# A minibinder against a Camelimonas abortus glutathione S-transferase family protein

## The starting interface

The starting design was a helical minibinder of 75 residues, set against a largely helical face of a glutathione S-transferase family protein from Camelimonas abortus. All structures and binding effects here were computed rather than measured, and they may be mistaken.

Target sequence: MSMILYDFPLSANCWRVRLVLSVYGAAYERRTVDLTRGAHLSREYRAVNPLGQTPALVADGEVIRDSHVICLYLGERFGAPYWPADPQLRRAIAAWMFFDASDLHGGVGLARNHYLFGVGADGDGPRARGERALGAMERTLRAQPWLCGENPTLADLACYPFAALMDRVPCRGVVGFHSHR

Starting design: MTIEEEEGLYIAMFAIALKESGGKLSMREVFEKGEELVRNKSDEELKKLLKKEFPDATEEELEKAVKKLKESFSN

In silico complex, binder last:
């Protein structure tokens, strides 16, 4: 049977999962969990995901939590081209996925949360971190068409939502890598 | 909120462009193709593409999304 994605439309983490599902052509049912209205705190949703976080994917009788873990699950399920078999390439892909979860999230993600939703005391530190992270990505993409070489992988798909959003932080136009090369 | 924020729509356009590229374009070229799709497709064509990415979207939501996309790329 098909997969169920518990999704919050305003979350870059949820966009990451939907991007991966889309490019694999995977069928799924989308169920909205509106965090602005506290749906993630409901007894109904917490029966699915006790942490009350989005995204969560229900597949094969399992609840898979964390957007990057969900992307890895989809890569294992569907394989090439985005999760190729070569172990060295898989390590490179995973390194970029951790880069997204730390540097892009800690930069772009936190800056967005501050400027759009009033979360956190400071947006400028995260913005500067985001700009440095995007610079590192841009240097890599000057040398090759995708983060891990000649072909797109989960590395690119995982990093794309935060990279694409950087120029949407209200206080500063940031050269998003999508407008650079 | 039933309509994606403008930023989420960019990601949908990237997905559409990546799938249409057949793996032959760089990341930058895929992004540029997404922008070209928004600029060059009719509103009806864009709604069809977005319906595939957002199957649960109503006609009204798709019209709003197309308007947001076209406004975003006209600047």
């Amino acid at each position: 049977m098909s997969m169920i994605l518990y999704d919050f439309p305003l979350s870059a983490n949820c966009w990451r999962v939907r991007l991966v599902l889309s490019v694999y052509g995977a069928a799924y049912e989308r169920r909205t969990v509106d965090l602005t209205r506290g749906a993630h705190l409901s007894r109904e949703y917490r029966a699915v995901n006790p942490l009350g976080q989005t995204p969560a994917l229900v597949a094969d009788g399992e609840v898979i939590r964390d957007s990057h873990v969900i992307c890895l699950y989809l890569g294992e399920r569907f394989g090439a081209p985005y999760w190729p078999a070569d172990p060295q390439l898989r390590r490179a892909i995973a390194a970029w996925m951790f880069f997204d979860a730390s540097d892009l999230h800690g930069g772009v993600g936190l800056a967005r949360n501050h400027y759009l939703f009033g979360v956190g005391a400071d947006g400028d530190g995260p913005r500067a971190r985001g700009e440095r992270a995007l610079g590192a990505m841009e240097r890599t993409l000057r040398a090759q068409p995708w983060l891990c070489g000649e072909n797109p992988t989960l590395a690119d798909l995982a990093c794309y939502p935060f990279a694409a959003l950087m120029d949407r932080v209200p206080c500063r136009g940031v050269v998003g890598f999508h407008s650079h090369r | 909120m039933t309509i994606e924020e403008e930023e989420g729509l960019y990601i949908a356009m990237f997905a559409i462009a990546l799938k249409e590229s057949g793996g032959k374009l760089s990341m930058r070229e895929v992004f540029e193709k997404g922008e070209e799709l928004v600029r060059n497709k009719s509103d009806e064509e864009l709604k069809k593409l977005l319906k595939k990415e957002f199957p649960d979207a109503t006609e009204e939501e798709l019209e709003k999304a197309v308007k947001k996309l076209k406004e975003s790329f006209s600047n």

Binder helix 1 laid I11, F14 and L18 along a hydrophobic surface that included target W15, L19, V23, W146 and Y160. M27 and V30 of helix 2 also rested on target W146, while the backbones of binder L25 and M27 hydrogen-bonded to target W146 and P145, respectively. At the edges, binder E6 and E7 formed salt bridges with target R168, and binder K19 and E53 hydrogen-bonded to target S22.

Each trial added mutations to the template, meaning the best design up to that point. Mutated residues always belong to the binder, and their contact partners to the target.

## The surface around target W146 and Y160

Trial 1 introduced Y10->L/L18->M/M27->I/R28->M. L18 and M27 both lay against target W146, with L18 also reaching V23 and Y82, and M27 reaching L141, Y160 and F177. Y10 and R28 only grazed the target. The variant was predicted to be a far weaker binder than the template, and no reliable pose emerged. Reshaping two side chains around the same tryptophan may have spoiled the fit.

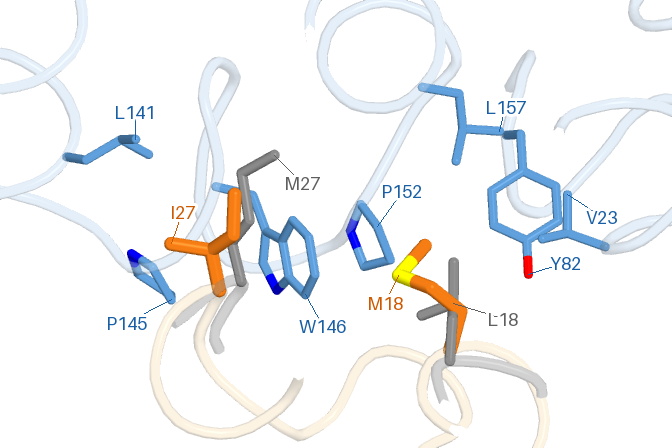
L18->M and M27->I near target V23, Y82, L141 and W146, with old side chains in gray, new ones in orange and target residues in blue. In every panel, a dashed line is a polar contact in that particular model; the text counts only contacts that most of the models share.

Trial 2 made E7->R/F14->M in helix 1. E7 had lain against target W15 and L165 while pairing with R168, and F14 against W146 and Y160. With these mutations, predicted binding came out much weaker, and the binder could not be placed with confidence. An arginine facing R168 could be repelled, and methionine lacks the flat aromatic face of phenylalanine, so either change might have been responsible.

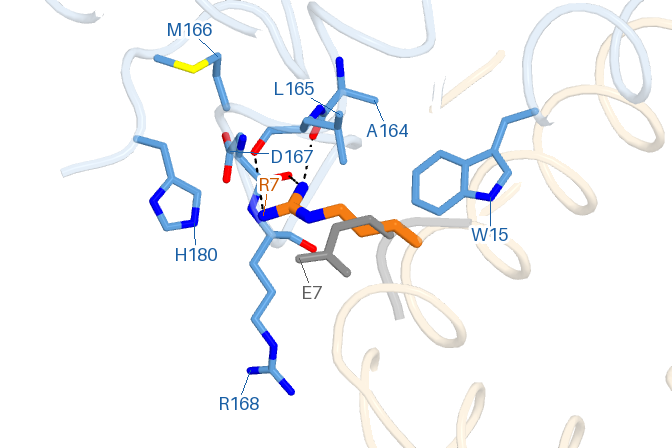
E7->R beside target W15, L165 and R168.

Trial 3 combined A15->R/F31->Y/F54->W/D56->G. F31 had rested on target H178, A15 lay just at the edge of target L19, S22 and V23, and F54 and D56 brushed target R30. The modelled complex appeared far less stable than the template's and had no dependable geometry. A long, charged arginine may have been hard to accommodate in place of alanine, although no mutation was tested alone.

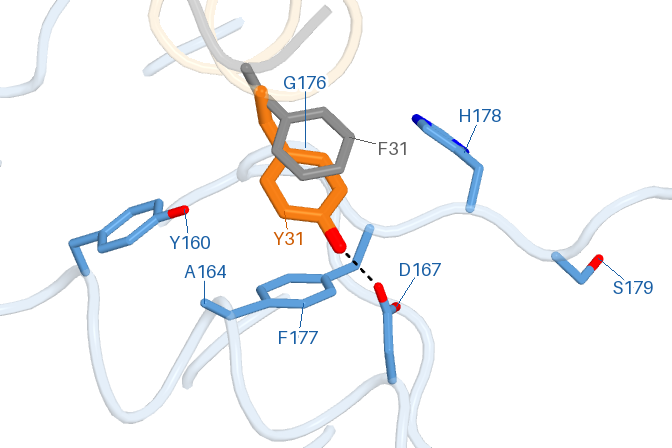
F31->Y near target Y160, F177 and H178.

Trial 4 paired Y10->E/M27->Y. Y10, in helix 1, had skimmed target Y160, whereas M27, at the start of helix 2, sat among target L141, W146, Y160 and F177. According to the model, the pair probably raised affinity, and the variant became the template. Y27 kept the contacts with L141, W146 and Y160 and the backbone hydrogen bond to P145, while E10 only grazed Y160 and A164. An aromatic ring plausibly suited this partly aromatic pocket, but the credit could not be divided between the mutations.

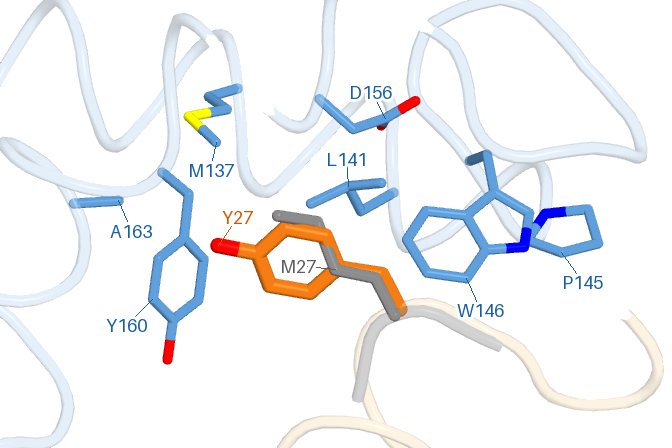
M27->Y among target L141, P145, W146 and Y160.

Trial 5 made F14->I/F31->Y. In the new template both phenylalanines leaned on target Y160, and F14 also met W146. Compared with the template, the pair produced much looser predicted binding, with no trustworthy pose. A shorter, branched isoleucine may have failed to span the two target rings, and the added hydroxyl at position 31 may also have fitted poorly.

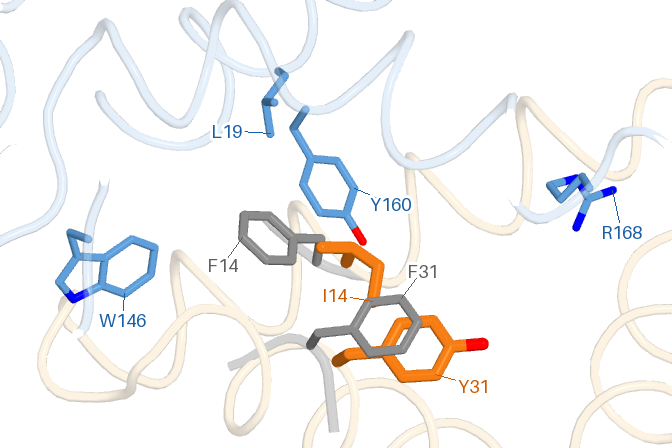
F14->I and F31->Y near target L19, W146 and Y160.

Trial 6 introduced E6->K/S26->L/F31->Y/F73->D. Loop residue S26 had touched target P145 and F31 target Y160, while E6 and F73 had no persistent partner. Carrying these mutations, the binder was predicted to be severely impaired in binding. L26 still met P145, but Y31 lay on H178 instead of Y160. Binder F14 lost its contact with W146, and binder Y27 its backbone hydrogen bond to P145, which suggested that the central part of the interface had loosened.

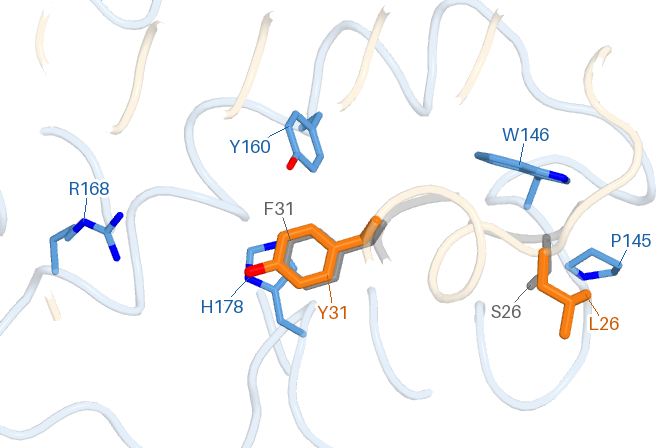
F31->Y and S26->L with target P145, W146, Y160 and H178.

## The binder's N-terminus and the polar edges

Trial 7 made E4->D/E5->K/E7->L/Y27->S. E4 had touched target P9 and formed salt bridges with target R18 and R30. E5 lay on target L10, E7 on W15 and L165, and Y27 on L141, W146 and Y160. The variant was computed to be a far weaker binder than the template. The pose shifted: D4 paired with target R112, L7 retained only L165, and binder F54 came onto target W15. S27 still touched W146 and hydrogen-bonded to P145. Altering the acidic N-terminal stretch, which had faced target arginines, may have displaced the binder.

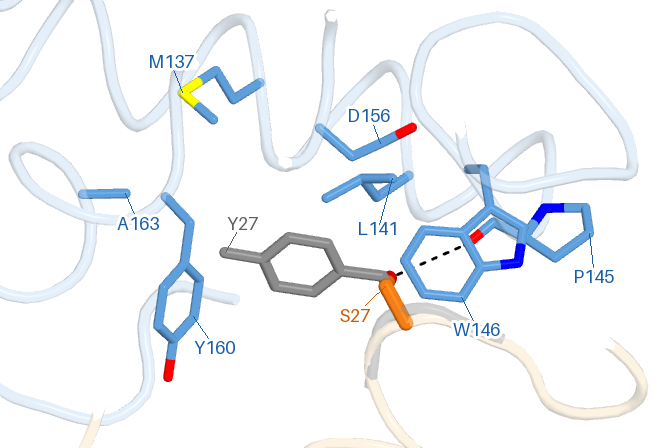
Y27->S beside target L141, P145, W146 and Y160.

Trial 8 combined E4->D/F31->L/E53->A/F54->L. E4 had paired with target R18 and R30, F31 touched Y160, E53 of helix 3 hydrogen-bonded to S22, and F54 lay on R30. With these mutations, modelled binding came out far weaker than for the template. D4 touched target P9 and L10 but made no salt bridge, L31 and A53 barely reached their partners, and L54 had none. Binder K19 also lost its side-chain hydrogen bond to S22. The smaller residues seemed to have released the edge around target S22 and R30.

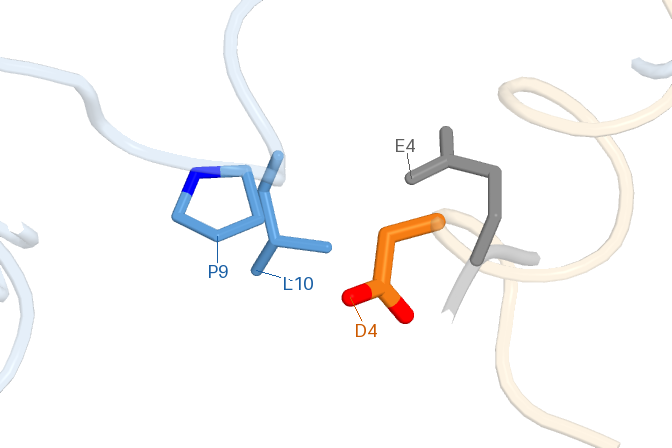
E4->D near target P9 and L10, with the old binder laid onto the new pose.

Trial 9 paired F14->S/E53->M. F14 had bridged target W146 and Y160, and E53 had hydrogen-bonded to target S22. The predicted complex appeared much less stable than the template's, and its arrangement was uncertain. Serine would be expected to leave a gap on the hydrophobic surface, and methionine would be a poor hydrogen-bonding substitute for glutamate.

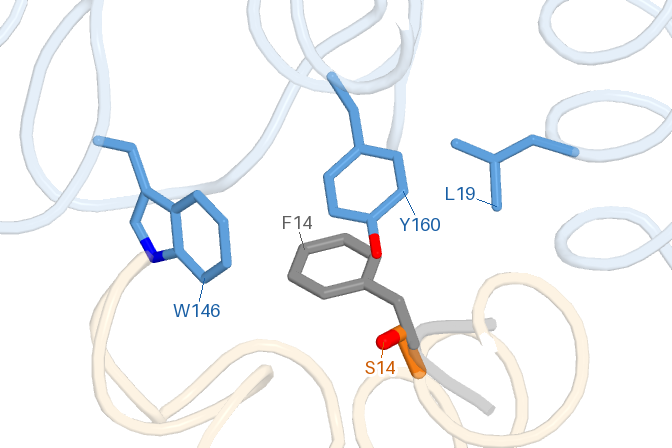
F14->S beside target L19, W146 and Y160.

Trial 10 made E6->G/E10->Q in helix 1. E6 had no lasting contact, and E10 lightly touched target Y160 and A164. According to the model, the pair probably lowered affinity. Q10 lay against target R168, while binder E4 and E5 slipped off target P9 and L10, and E4 settled against target R18. Glycine may have frayed the start of the helix, though these small contact changes did not establish a cause.

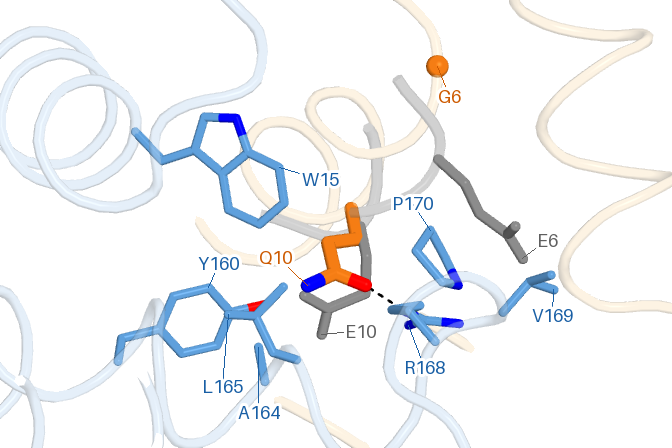
E10->Q and E6->G near target Y160, A164 and R168.

## The target-facing sides of helices 1 and 2

Trial 11 introduced E5->D/I11->V/R28->H/F31->A. E5 had touched target L10, I11 was surrounded by target W15, L19, Y160 and P161, F31 lay on Y160, and R28 had no stable partner. Relative to the template, the set produced tighter predicted binding, and all four mutations were carried forward. H28 hydrogen-bonded to target E138 and rested on L141, and binder Y27 now also reached target D156. V11 kept all of isoleucine's partners, while D5 and A31 made only glancing contact. The histidine's new interactions offered a plausible explanation, but its effect was not isolated.

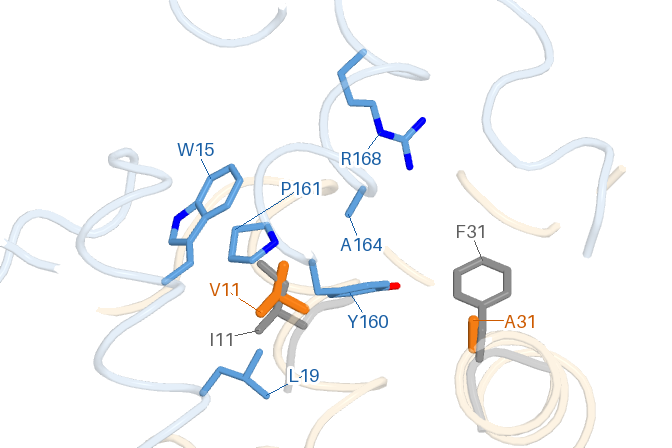
I11->V and F31->A with target W15, L19, Y160 and P161.

Trial 12 made E7->W/A15->V/S26->F/E35->N. E7 had lain against target W15, L165 and R168, A15 had grazed L19, S22 and V23, and S26 had touched P145. E35 had no regular partner. Carrying these mutations, the binder was predicted to be greatly impaired in binding, and no credible pose was obtained. Three interface positions grew bulkier at once, so crowding was a possible cause, as was the loss of the acid near R168.

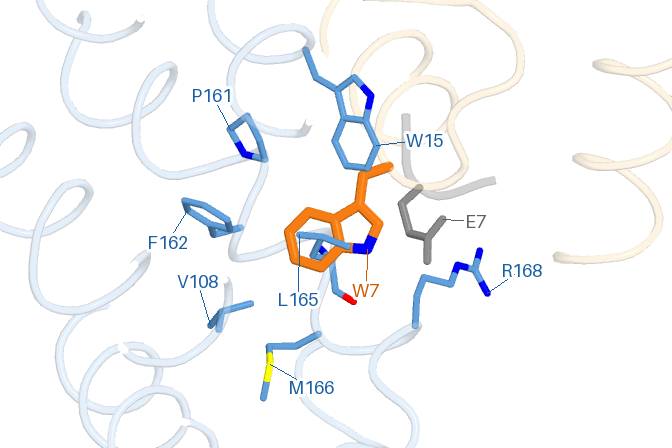
E7->W near target W15, L165 and R168, with the variant laid onto the earlier design's pose.

Trial 13 combined E4->Q/D5->N/E10->M/Y27->S. E4 and D5 had only brushed target L10, E10 lay on A164, and Y27 contacted L141, W146, D156 and Y160. The variant was predicted to bind neither more strongly nor more weakly than the template, which was retained. N5 lay against target L10 and W15, Q4 and M10 made faint contacts, and binder S72 lost a hydrogen bond to target R168. S27 kept W146 and the backbone bond to P145, and added a side-chain hydrogen bond to the P145 backbone. These gains may have offset the missing ring, which was evidently not indispensable here.

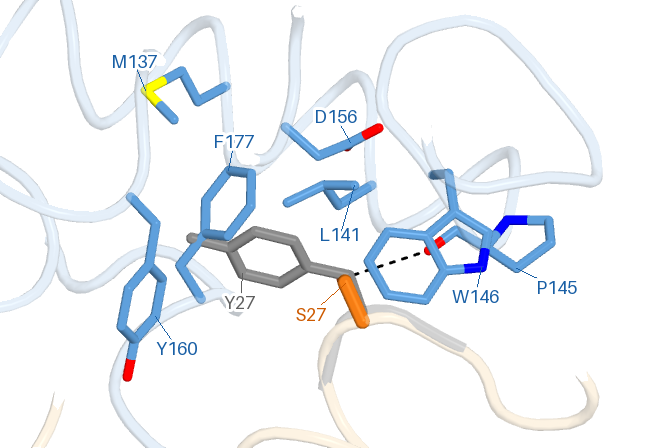
Y27->S with target L141, P145, W146, D156 and Y160.

Trial 14 shortened two acids with E10->D/E32->D. E10 had touched target A164, and E32 had no consistent partner. Computed binding came out about equal to that of the template, which stayed in place. D10 hydrogen-bonded to target Y160, D32 remained unengaged, and binder S72 again lost its bond to target R168. The exchange of peripheral contacts appeared to balance out.

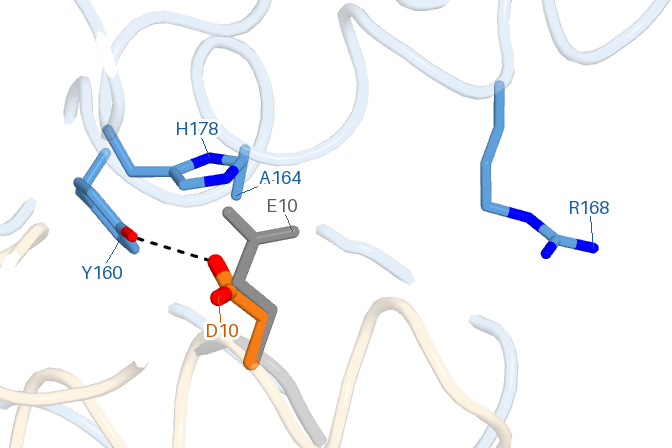
E10->D near target Y160, A164 and R168.

Trial 15 introduced F14->W/L25->M/S26->F/E35->L. F14 had contacted target L19, W146 and Y160, the L25 backbone hydrogen-bonded to W146, S26 touched P145, and E35 had no steady partner. The modelled complex appeared far less stable than the template's. M25 and F26 preserved the loop's contacts, but W14 left W146 and reached L157 and F177. L35 met F177 and H180, and binder E6, E10 and M13 also gained contacts. However, binder V11 lost target P161, and binder L18 lost target V23 and Y82. The larger ring may have pushed helix 1 out of its seat, at a cost the new contacts did not repay.

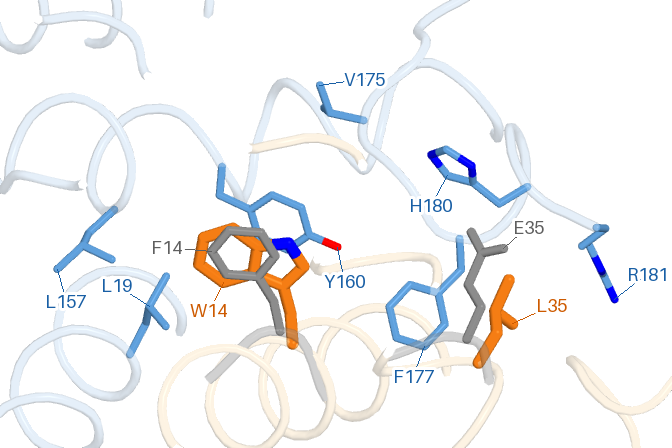
F14->W and E35->L with target L19, L157, Y160, F177 and H180.

## The binder's loops and periphery

Trial 16 made F54->T/D56->Y in the loop after helix 3. F54 had lain on target R30, and D56 formed a salt bridge with the same arginine. According to the model, the pair probably lowered affinity sharply. T54 made no lasting contact, Y56 rested on target E29 and R30 without the salt bridge, and binder L18 lost target V23. The arginine seemed better served by an aromatic ring and a carboxylate together.

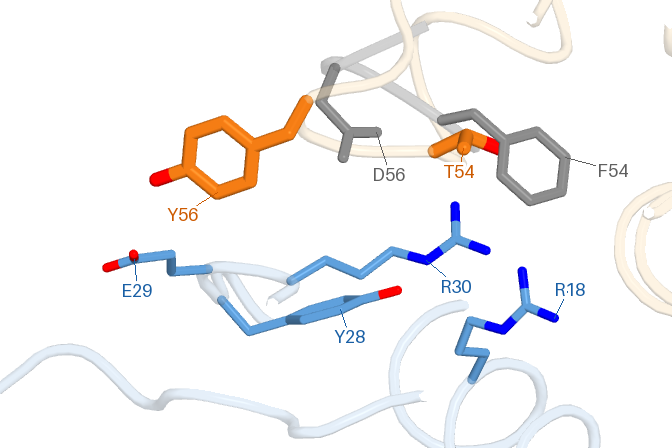
D56->Y and F54->T near target R18, E29 and R30.

Trial 17 combined I3->L/S26->N/E35->L/S72->T. I3 had grazed target R30, S26 touched P145, S72 of helix 4 hydrogen-bonded to R168, and E35 was unengaged. The set produced predicted binding roughly equivalent to that of the template, which was kept. N26 still touched P145, L3 brushed P9 and R30, and neither L35 nor T72 held a contact. The bond from position 72 therefore seemed to contribute little.

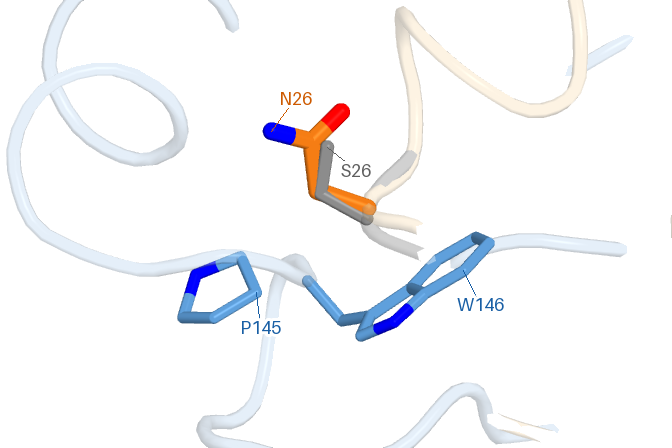
S26->N beside target P145 and W146.

## The interface as a whole

The best design overall came from trial 11 and carried E5->D/Y10->E/I11->V/M27->Y/R28->H/F31->A. It was predicted to bind far better than the starting design, with a confidently modelled interface.

Final design: MTIEDEEGLEVAMFAIALKESGGKLSYHEVAEKGEELVRNKSDEELKKLLKKEFPDATEEELEKAVKKLKESFSN

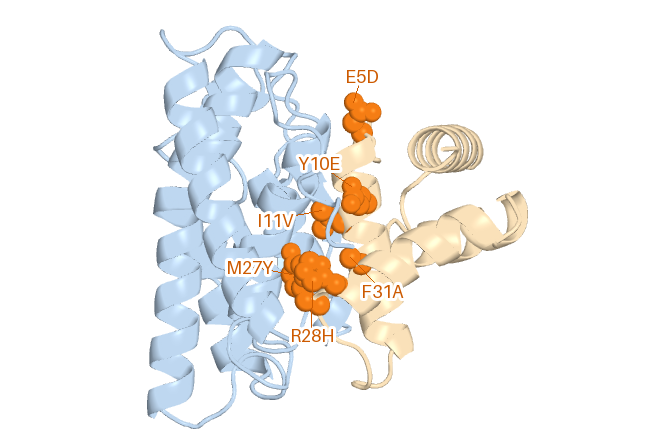
The whole final complex, with the target in pale blue, the binder in pale orange and side chains that differ from the start as orange spheres.

The predictions favored a closely fitted hydrophobic stripe on binder helix 1: valine or isoleucine at 11, phenylalanine at 14 and leucine at 18, covering target W15, L19, V23, W146 and Y160. Every variant that replaced F14 fared far worse, although each carried other mutations. Binder positions 25 and 27 supplied backbone hydrogen bonds to target W146 and P145. The favored design had tyrosine at 27, though serine was tolerated in one background, and histidine at 28 facing target E138.

At the edges, the predictions favored keeping binder E7 near target R168, K19 and E53 at target S22, and F54 with D56 at target R30. Position 10 accepted glutamate, aspartate or methionine, position 31 did not need a ring, and conservative changes at 3, 32 and 72 were tolerated. The changes to avoid, all seen only in combinations, were basic or hydrophobic residues at 7, anything larger than alanine at 15, bulky hydrophobic residues at 26, tyrosine at 31, and possibly glycine at the start of helix 1.